A nanobody against a bacterial YbjN domain-containing protein

A proline in a surface loop sat at the heart of this site, with the aromatic rings of a nanobody gathered around it. It belonged to our target, a bacterial YbjN domain-containing protein. None of these binders was made or assayed; the structures and binding effects were all computed.

The target sequence was: MKIGHLVQIAADLEEAGLIWQPEIGDEVSEKSQPVRVSILVDPQGMTPSELRTTFLWLPTVEQLINQLEARQAILFHAGLELSEKEYCYRTVIRASVGEFEASAQTLRCALALSMRDFLLAKNYAVN

The starting nanobody was: QVQLQESGGGLVQPGGSLRLSCAASGSVDSIFAMGWYRQPPGKQREWVATIFDSGFAIYADSVKGRFAISRDNAKNTVYLQMNDLKPEDTAVYYCNAFTDDGQSWGQGTQVTVSS

Co-folded model of the target and the binder:
């Protein structure tokens, strides 16, 4: 897995407005050392705001689905597909603001990319 | 391999501004984020800011609102614009770059904020 790809998508998700509610067991990347991915096991007295300043949240597939449900959007399609000579994952999110399709080498990255585009479109629809 | 070269350090009065540059060469396509750290006299190196390949930037609390990190993709160069400088900003400033295999560091550039 290319860790830089997942971390970059996670940064995009935060910029698009995904708000992390920190919990023990969450997978995170250190903002000061983005290649350092770990599990949050001890917040060391940090508040949720301090955790968000220190870490990027790397949501799981299940956490991303929960975020879609909270926004009244559905995961319409998720599948392993053959494209050209390579297998890839394709996801489609369906919501009132449109359909958001992405492909990536992992289901997690494909879903996260679709989520990013959904969040960006939702931001523009409100404005 | 990524090589980094910082420039733009110097002596400045409190309240002044400086712009640091960091030019990357070598395997630059493998970089997904670049950042700035600083080492004040007698202290450990501390994080200042990171900019991702997408252009999203994040900052340490101590510099928010005063510093801005940016990048010029055509030049593979990252900048740190430092405004409203304070004596506590005095440090050697290091550029770094992150790849999937680890990180690379520059040699550093001295910033001194003094009357």
């Amino acid at each position: 897995m290319k860790i830089g790809h997942l971390v970059q998508i996670a940064a995009d998700l935060e910029e698009a407005g995904l708000i992390w509610q920190p919990e023990i067991g969450d997978e995170v990347s250190e903002k000061s050392q983005p290649v350092r991915v770990s599990i949050l096991v001890d917040p060391q007295g940090m508040t949720p705001s301090e955790l968000r300043t220190t870490f990027l949240w790397l949501p799981t597939v299940e956490q991303l689905i929960n975020q879609l449900e909270a926004r009244q959007a559905i995961l319409f399609h998720a599948g392993l597909e053959l494209s050209e000579k390579e297998y890839c994952y394709r996801t489609v999110i369906r919501a009132s603001v449109g359909e958001f399709e992405a492909s990536a080498q992992t289901l997690r990255c494909a879903l996260a990319l679709s989520m990013r585009d959904f969040l960006l479109a939702k931001n523009y629809a409100v404005n | 391999q990524v090589q980094l070269q910082e420039s733009g350090g110097g002596l400045v009065q409190p309240g002044g501004s400086l712009r640091l540059s960091c030019a990357a060469s070598g395997s630059v396509d493998s970089i997904f984020a670049m950042g700035w750290y600083r080492q004040p006299p007698g202290k450990q190196r501390e994080w200042v800011a990171t900019i991702f390949d997408s252009g999203f930037a994040i900052y340490a609390d101590s510099v928010k609102g005063r510093f801005a990190i940016s990048r010029d993709n055509a030049k593979n160069t990252v900048y740190l614009q430092m405004n409203d400088l304070k004596p506590e900003d005095t440090a050697v400033y290091y550029c770094n770059a992150f790849t999937d295999d680890g990180q690379s560091w520059g040699q550093g550039t001295q910033v001194t904020v003094s009357s």

I number residues sequentially along each chain, without an antibody scheme. The target offered a loop from K31 to V35, including that proline, P34, and beside it a helical face from I3 to E15. Each mutant was built on the best design so far, which I call the parent sequence.

We began with T99R in the binder's CDR3, where threonine only grazed target V35. The variant's predicted engagement with the target remained about steady. Arginine also just brushed V35, so this position probably contributed little. The parent sequence kept its threonine.

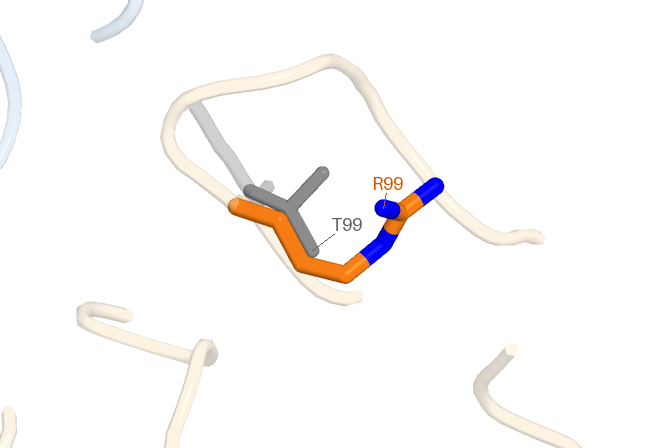
T99R is shown with the old side chain gray and the new one orange; target residues, blue in other close-ups, were too distant to draw. The close-ups each come from a single predicted structure, whose polar contacts are dashed; a bond that most other predictions lack is treated as absent in the text.

In CDR1, F32V replaced a ring that rested on target G4 and V7 in the helix and P34 and V35 in the loop. F32V was predicted to be very unfavorable for binding. No reliable pose emerged, but I suspect valine was too short to bridge helix and loop. The binder kept F32.

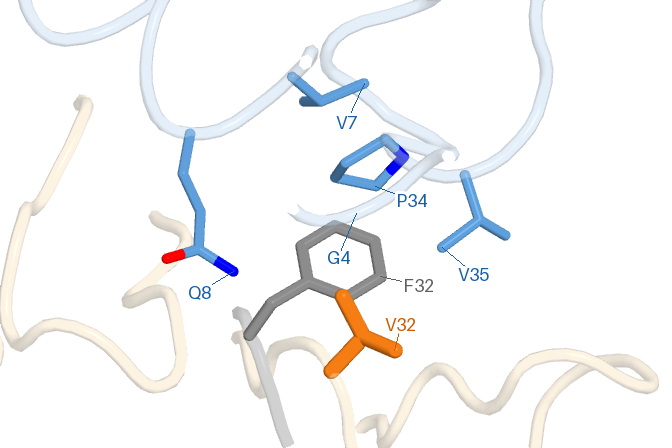
F32V is shown with target G4, V7, Q8, P34 and V35.

T99N put a small amide in place of the threonine that skimmed target V35. My guess from the modelling was that T99N left binding essentially unchanged. Asparagine made the same marginal contact, again suggesting a peripheral position, and it was not carried forward.

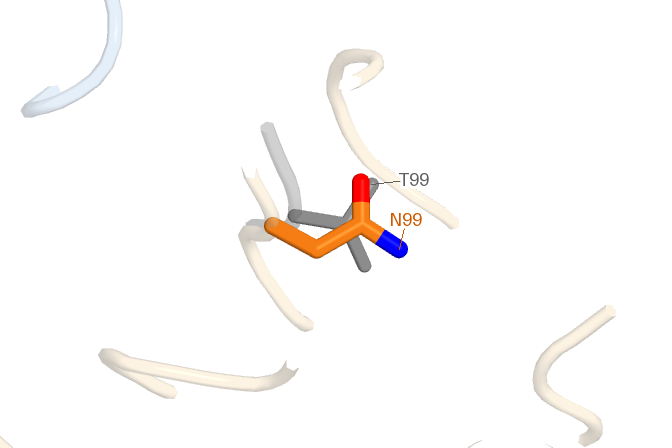
T99N is shown with no target residue near enough to draw.

F98L changed the CDR3 phenylalanine lying against target Q33, P34 and V35. For this variant, the modelled interface bound worse. Its placement was uncertain, though leucine, while still hydrophobic, may have missed the broad contact that a flat ring makes with a proline. The parent sequence stood.

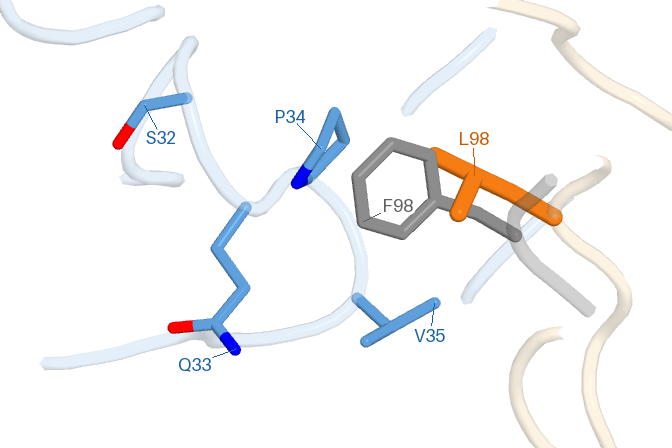
F98L is shown with target S32, Q33, P34 and V35.

D100E lengthened a CDR3 aspartate that leaned on target K2 and hydrogen-bonded to the backbone of G4. As a result of D100E, predicted affinity decreased. There was no dependable pose to inspect. Aspartate suits the exposed backbone amides at the start of a helix, and an extra methylene may have pushed the same charge out of position. Aspartate stayed.

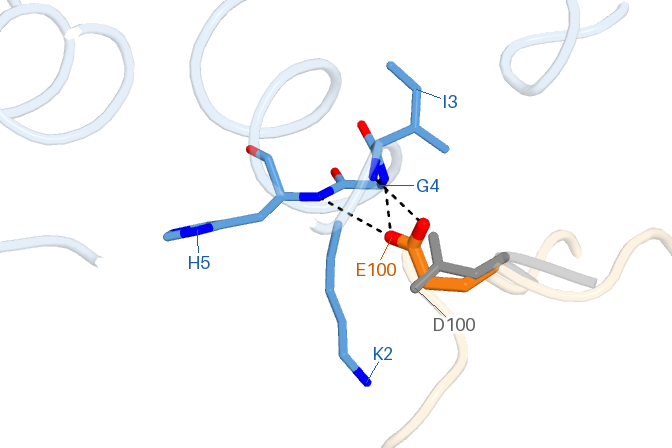
D100E is shown with target K2, I3, G4 and H5.

With F98H, the ring covering target Q33, P34 and V35 became an imidazole. The variant's predicted engagement faded sharply. Its contacts could not be assigned with confidence, but a smaller, more polar ring was plausibly a poor partner for proline and valine. This mutant was dropped.

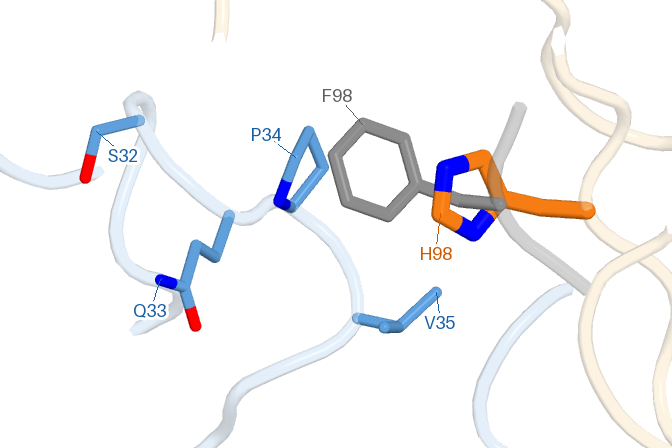
F98H is shown beside target S32 through V35.

F98W gave the binder a larger aromatic where phenylalanine met target Q33, P34 and V35. The replacement was computed to be unfavorable for binding. The pose was unresolved; perhaps the indole was too bulky for the space along the loop. Aromatic character alone seemed insufficient, and the binder retained F98.

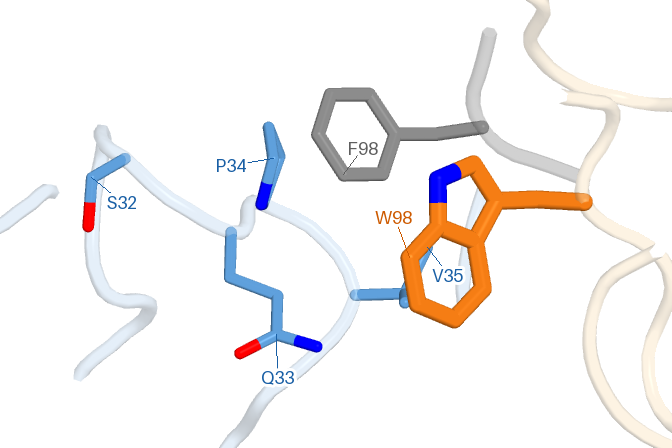
F98W is shown against the target loop from S32 to V35.

D100Q exchanged the aspartate touching target K2 and the G4 backbone for a longer, neutral amide. My reading of the prediction was that D100Q weakened binding greatly. Without a trustworthy structure, I could only infer that losing the charge compounded the extra length already tried with glutamate. The parent sequence was unchanged.

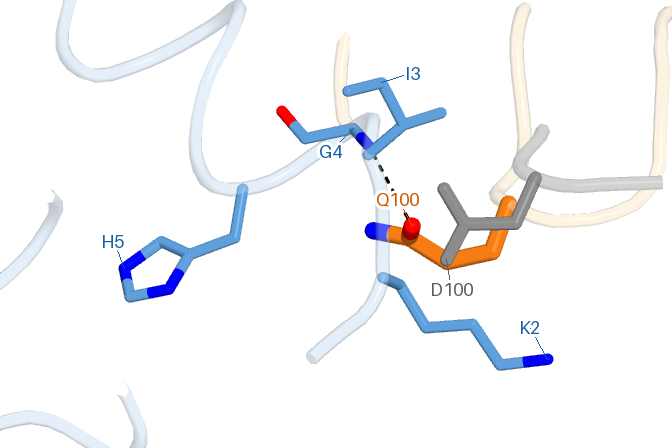
D100Q is shown beside target K2 through H5.

Q103T shortened a CDR3 glutamine that hydrogen-bonded to target Q33. For the Q103T variant, the interface was predicted to bind better. Threonine gave up that bond and only brushed target V35, so its contacts did not explain the gain. A hydrogen bond in a model, it seemed, was not always worth preserving. Q103T entered the parent sequence.

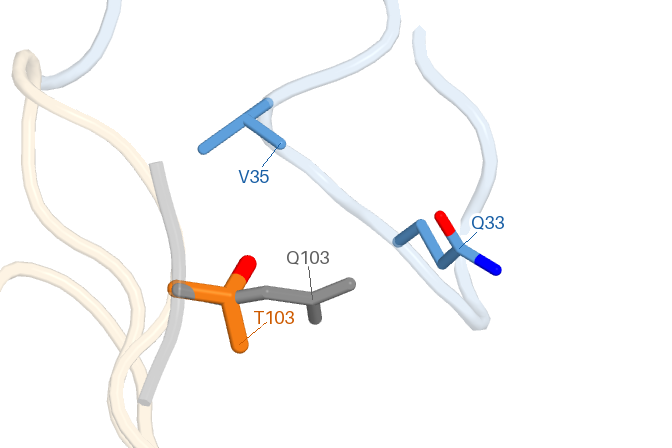
Q103T is shown with target Q33 and V35.

D100P came next, replacing an aspartate that now hydrogen-bonded to the backbone of target I3 as well as G4, while still resting on K2. As a result of D100P, computed affinity fell steeply. No convincing pose was found. Proline's side chain cannot accept hydrogen bonds, and its ring may also have distorted CDR3. The replacement was discarded.

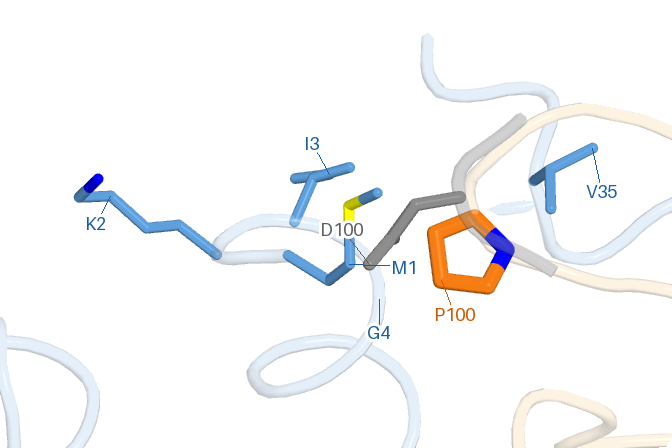
D100P is shown with target M1, K2, I3, G4 and V35.

In CDR2, T50I replaced a threonine that hydrogen-bonded to the backbone of target K31. This variant's engagement was expected to fade. Isoleucine lay against target S32 and P34, but the hydrogen bond was gone, and the binder's framework W47 lost its contact with target K31. The added nonpolar bulk apparently did not repay those losses, so threonine stayed.

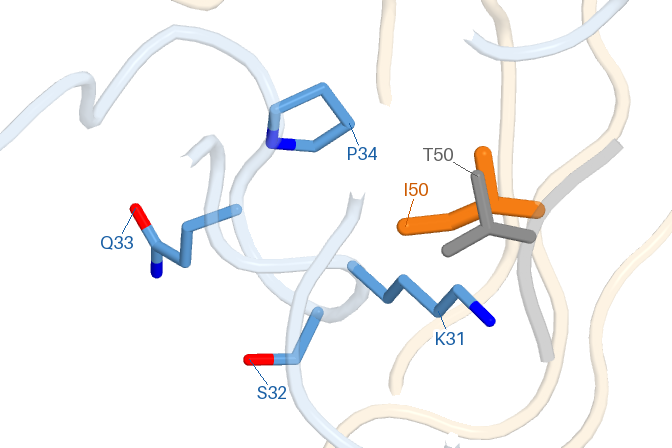
T50I is shown with target K31, S32, Q33 and P34.

F98V put a short, branched side chain in place of the ring on target Q33, P34 and V35. F98V was predicted to be strongly unfavorable for binding. The mutant had no reliable pose of its own, and valine probably could not reach across the loop. It was set aside.

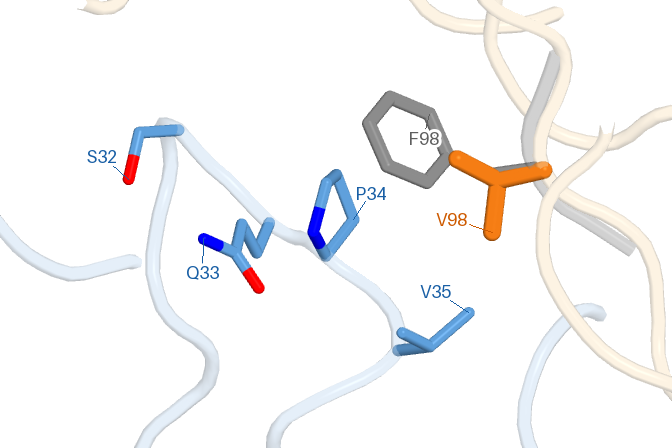
F98V is shown laid onto the parent sequence's pose, with target S32, Q33, P34 and V35.

D100N kept the size but removed the charge of the aspartate that met target K2 and the backbone of I3 and G4. My guess, going by the calculation, was that D100N weakened binding. Asparagine held the bond to target G4 but lost the I3 bond and the K2 contact. That suggested a role for negative charge beside a lysine and the positive end of a helix. The binder kept D100.

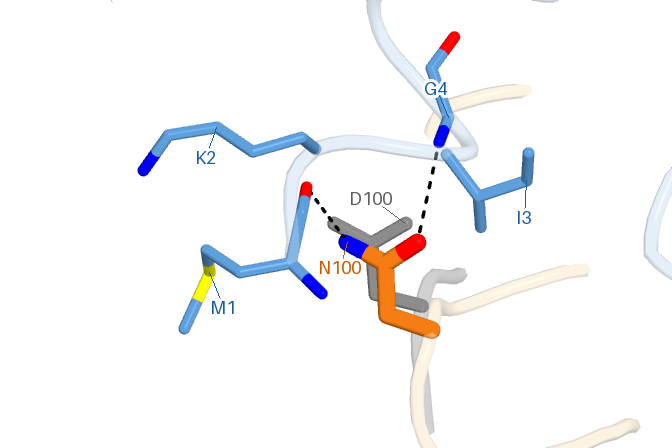
D100N is shown with target M1, K2, I3 and G4.

I58F enlarged a CDR2 isoleucine that touched target K31. For the I58F variant, the modelled interface bound better. Phenylalanine kept K31 and reached target A11 and E14. Elsewhere, binder T50 gained contact with target P34, and binder F52 with target V7 and Q8. The ring probably filled space between loop and helix and helped CDR2 settle. I58F joined Q103T in the parent sequence.

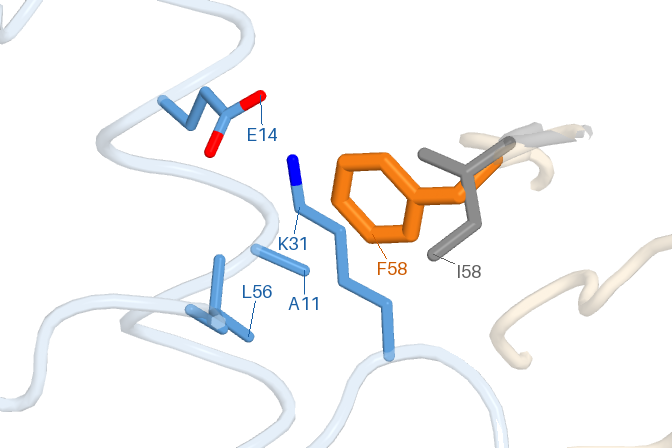
I58F is shown with target A11, E14, K31 and L56.

F56V trimmed a nearby CDR2 ring, which at this point lay on target A11 and E15. As a result of F56V, predicted affinity increased greatly. Valine preserved those contacts, and binder F58 now reached L56 in a target strand. The smaller residue may have given its aromatic neighbor room, although F56V was never tried without I58F. It was carried forward.

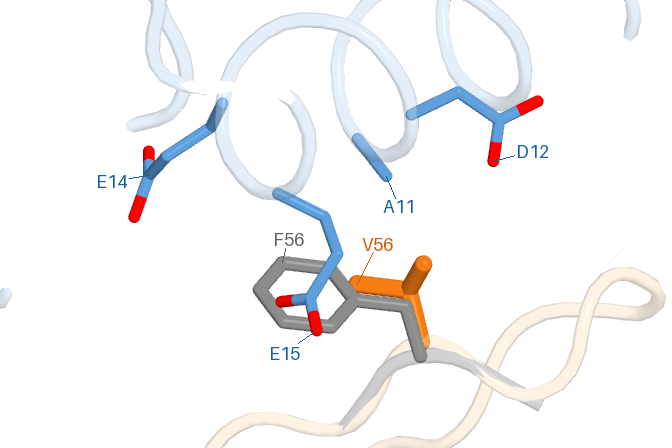
F56V is shown with target A11, D12, E14 and E15.

F98L was then tried in this updated parent sequence, where the ring still covered target Q33, P34 and V35. The variant's computed engagement faded severely. Leucine touched target P34 and V35 but lost Q33, while binder F32 came away from target V7 and P34. I inferred that the ring of binder F98 also helped to seat CDR1, and the parent sequence retained it.

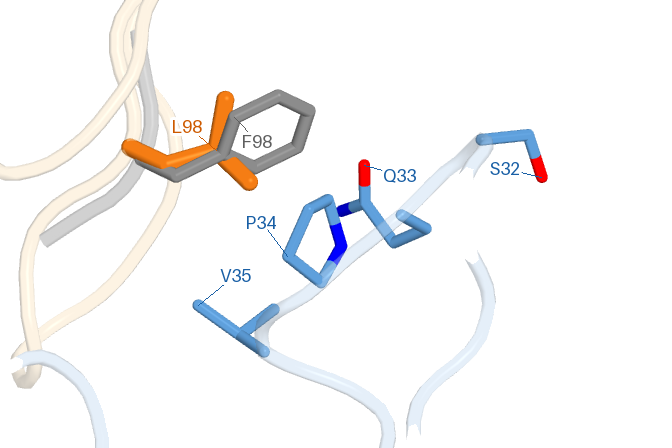
F98L is shown beside target S32, Q33, P34 and V35.

The best design overall carried F56V, I58F and Q103T. It was predicted to bind far better than the start, and its interface was modelled with confidence.

Its sequence was: QVQLQESGGGLVQPGGSLRLSCAASGSVDSIFAMGWYRQPPGKQREWVATIFDSGVAFYADSVKGRFAISRDNAKNTVYLQMNDLKPEDTAVYYCNAFTDDGTSWGQGTQVTVSS

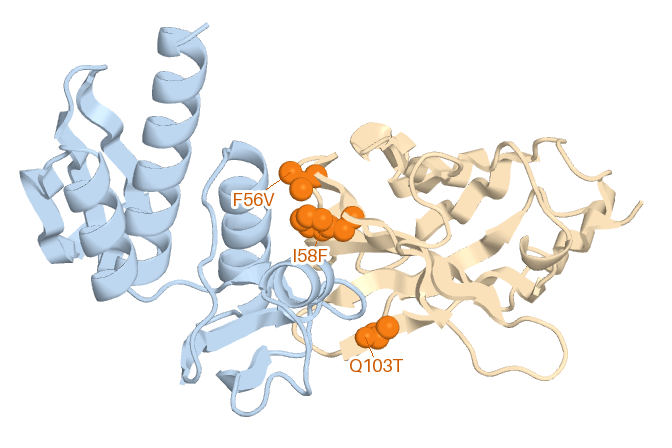
The whole final complex is shown with the target pale blue, the binder pale orange, and the side chains from F56V, I58F and Q103T as orange spheres.

So what did this target want? The predictions favored phenylalanine at binder positions 32 and 98, the former bridging helix and loop, the latter covering the loop around target P34. They favored a short, negatively charged aspartate at binder position 100, facing the start of the helix, and a threonine at 50 to hydrogen-bond to the loop backbone. Along the helix, they preferred an aromatic ring at binder position 58 with a compact valine at 56. Threonine was preferred to glutamine at 103 for unclear reasons, and position 99 tolerated both replacements tried.

The binder's framework Y37 and W47 also met the target loop, its F52 spanned helix and proline, and its S54 hydrogen-bonded to target D12, but none of these was varied. The predictions argued against shrinking binder F32, trading the hydroxyl of T50 for hydrophobic bulk, making F98 aliphatic, larger or more polar, and lengthening, neutralizing or rigidifying D100.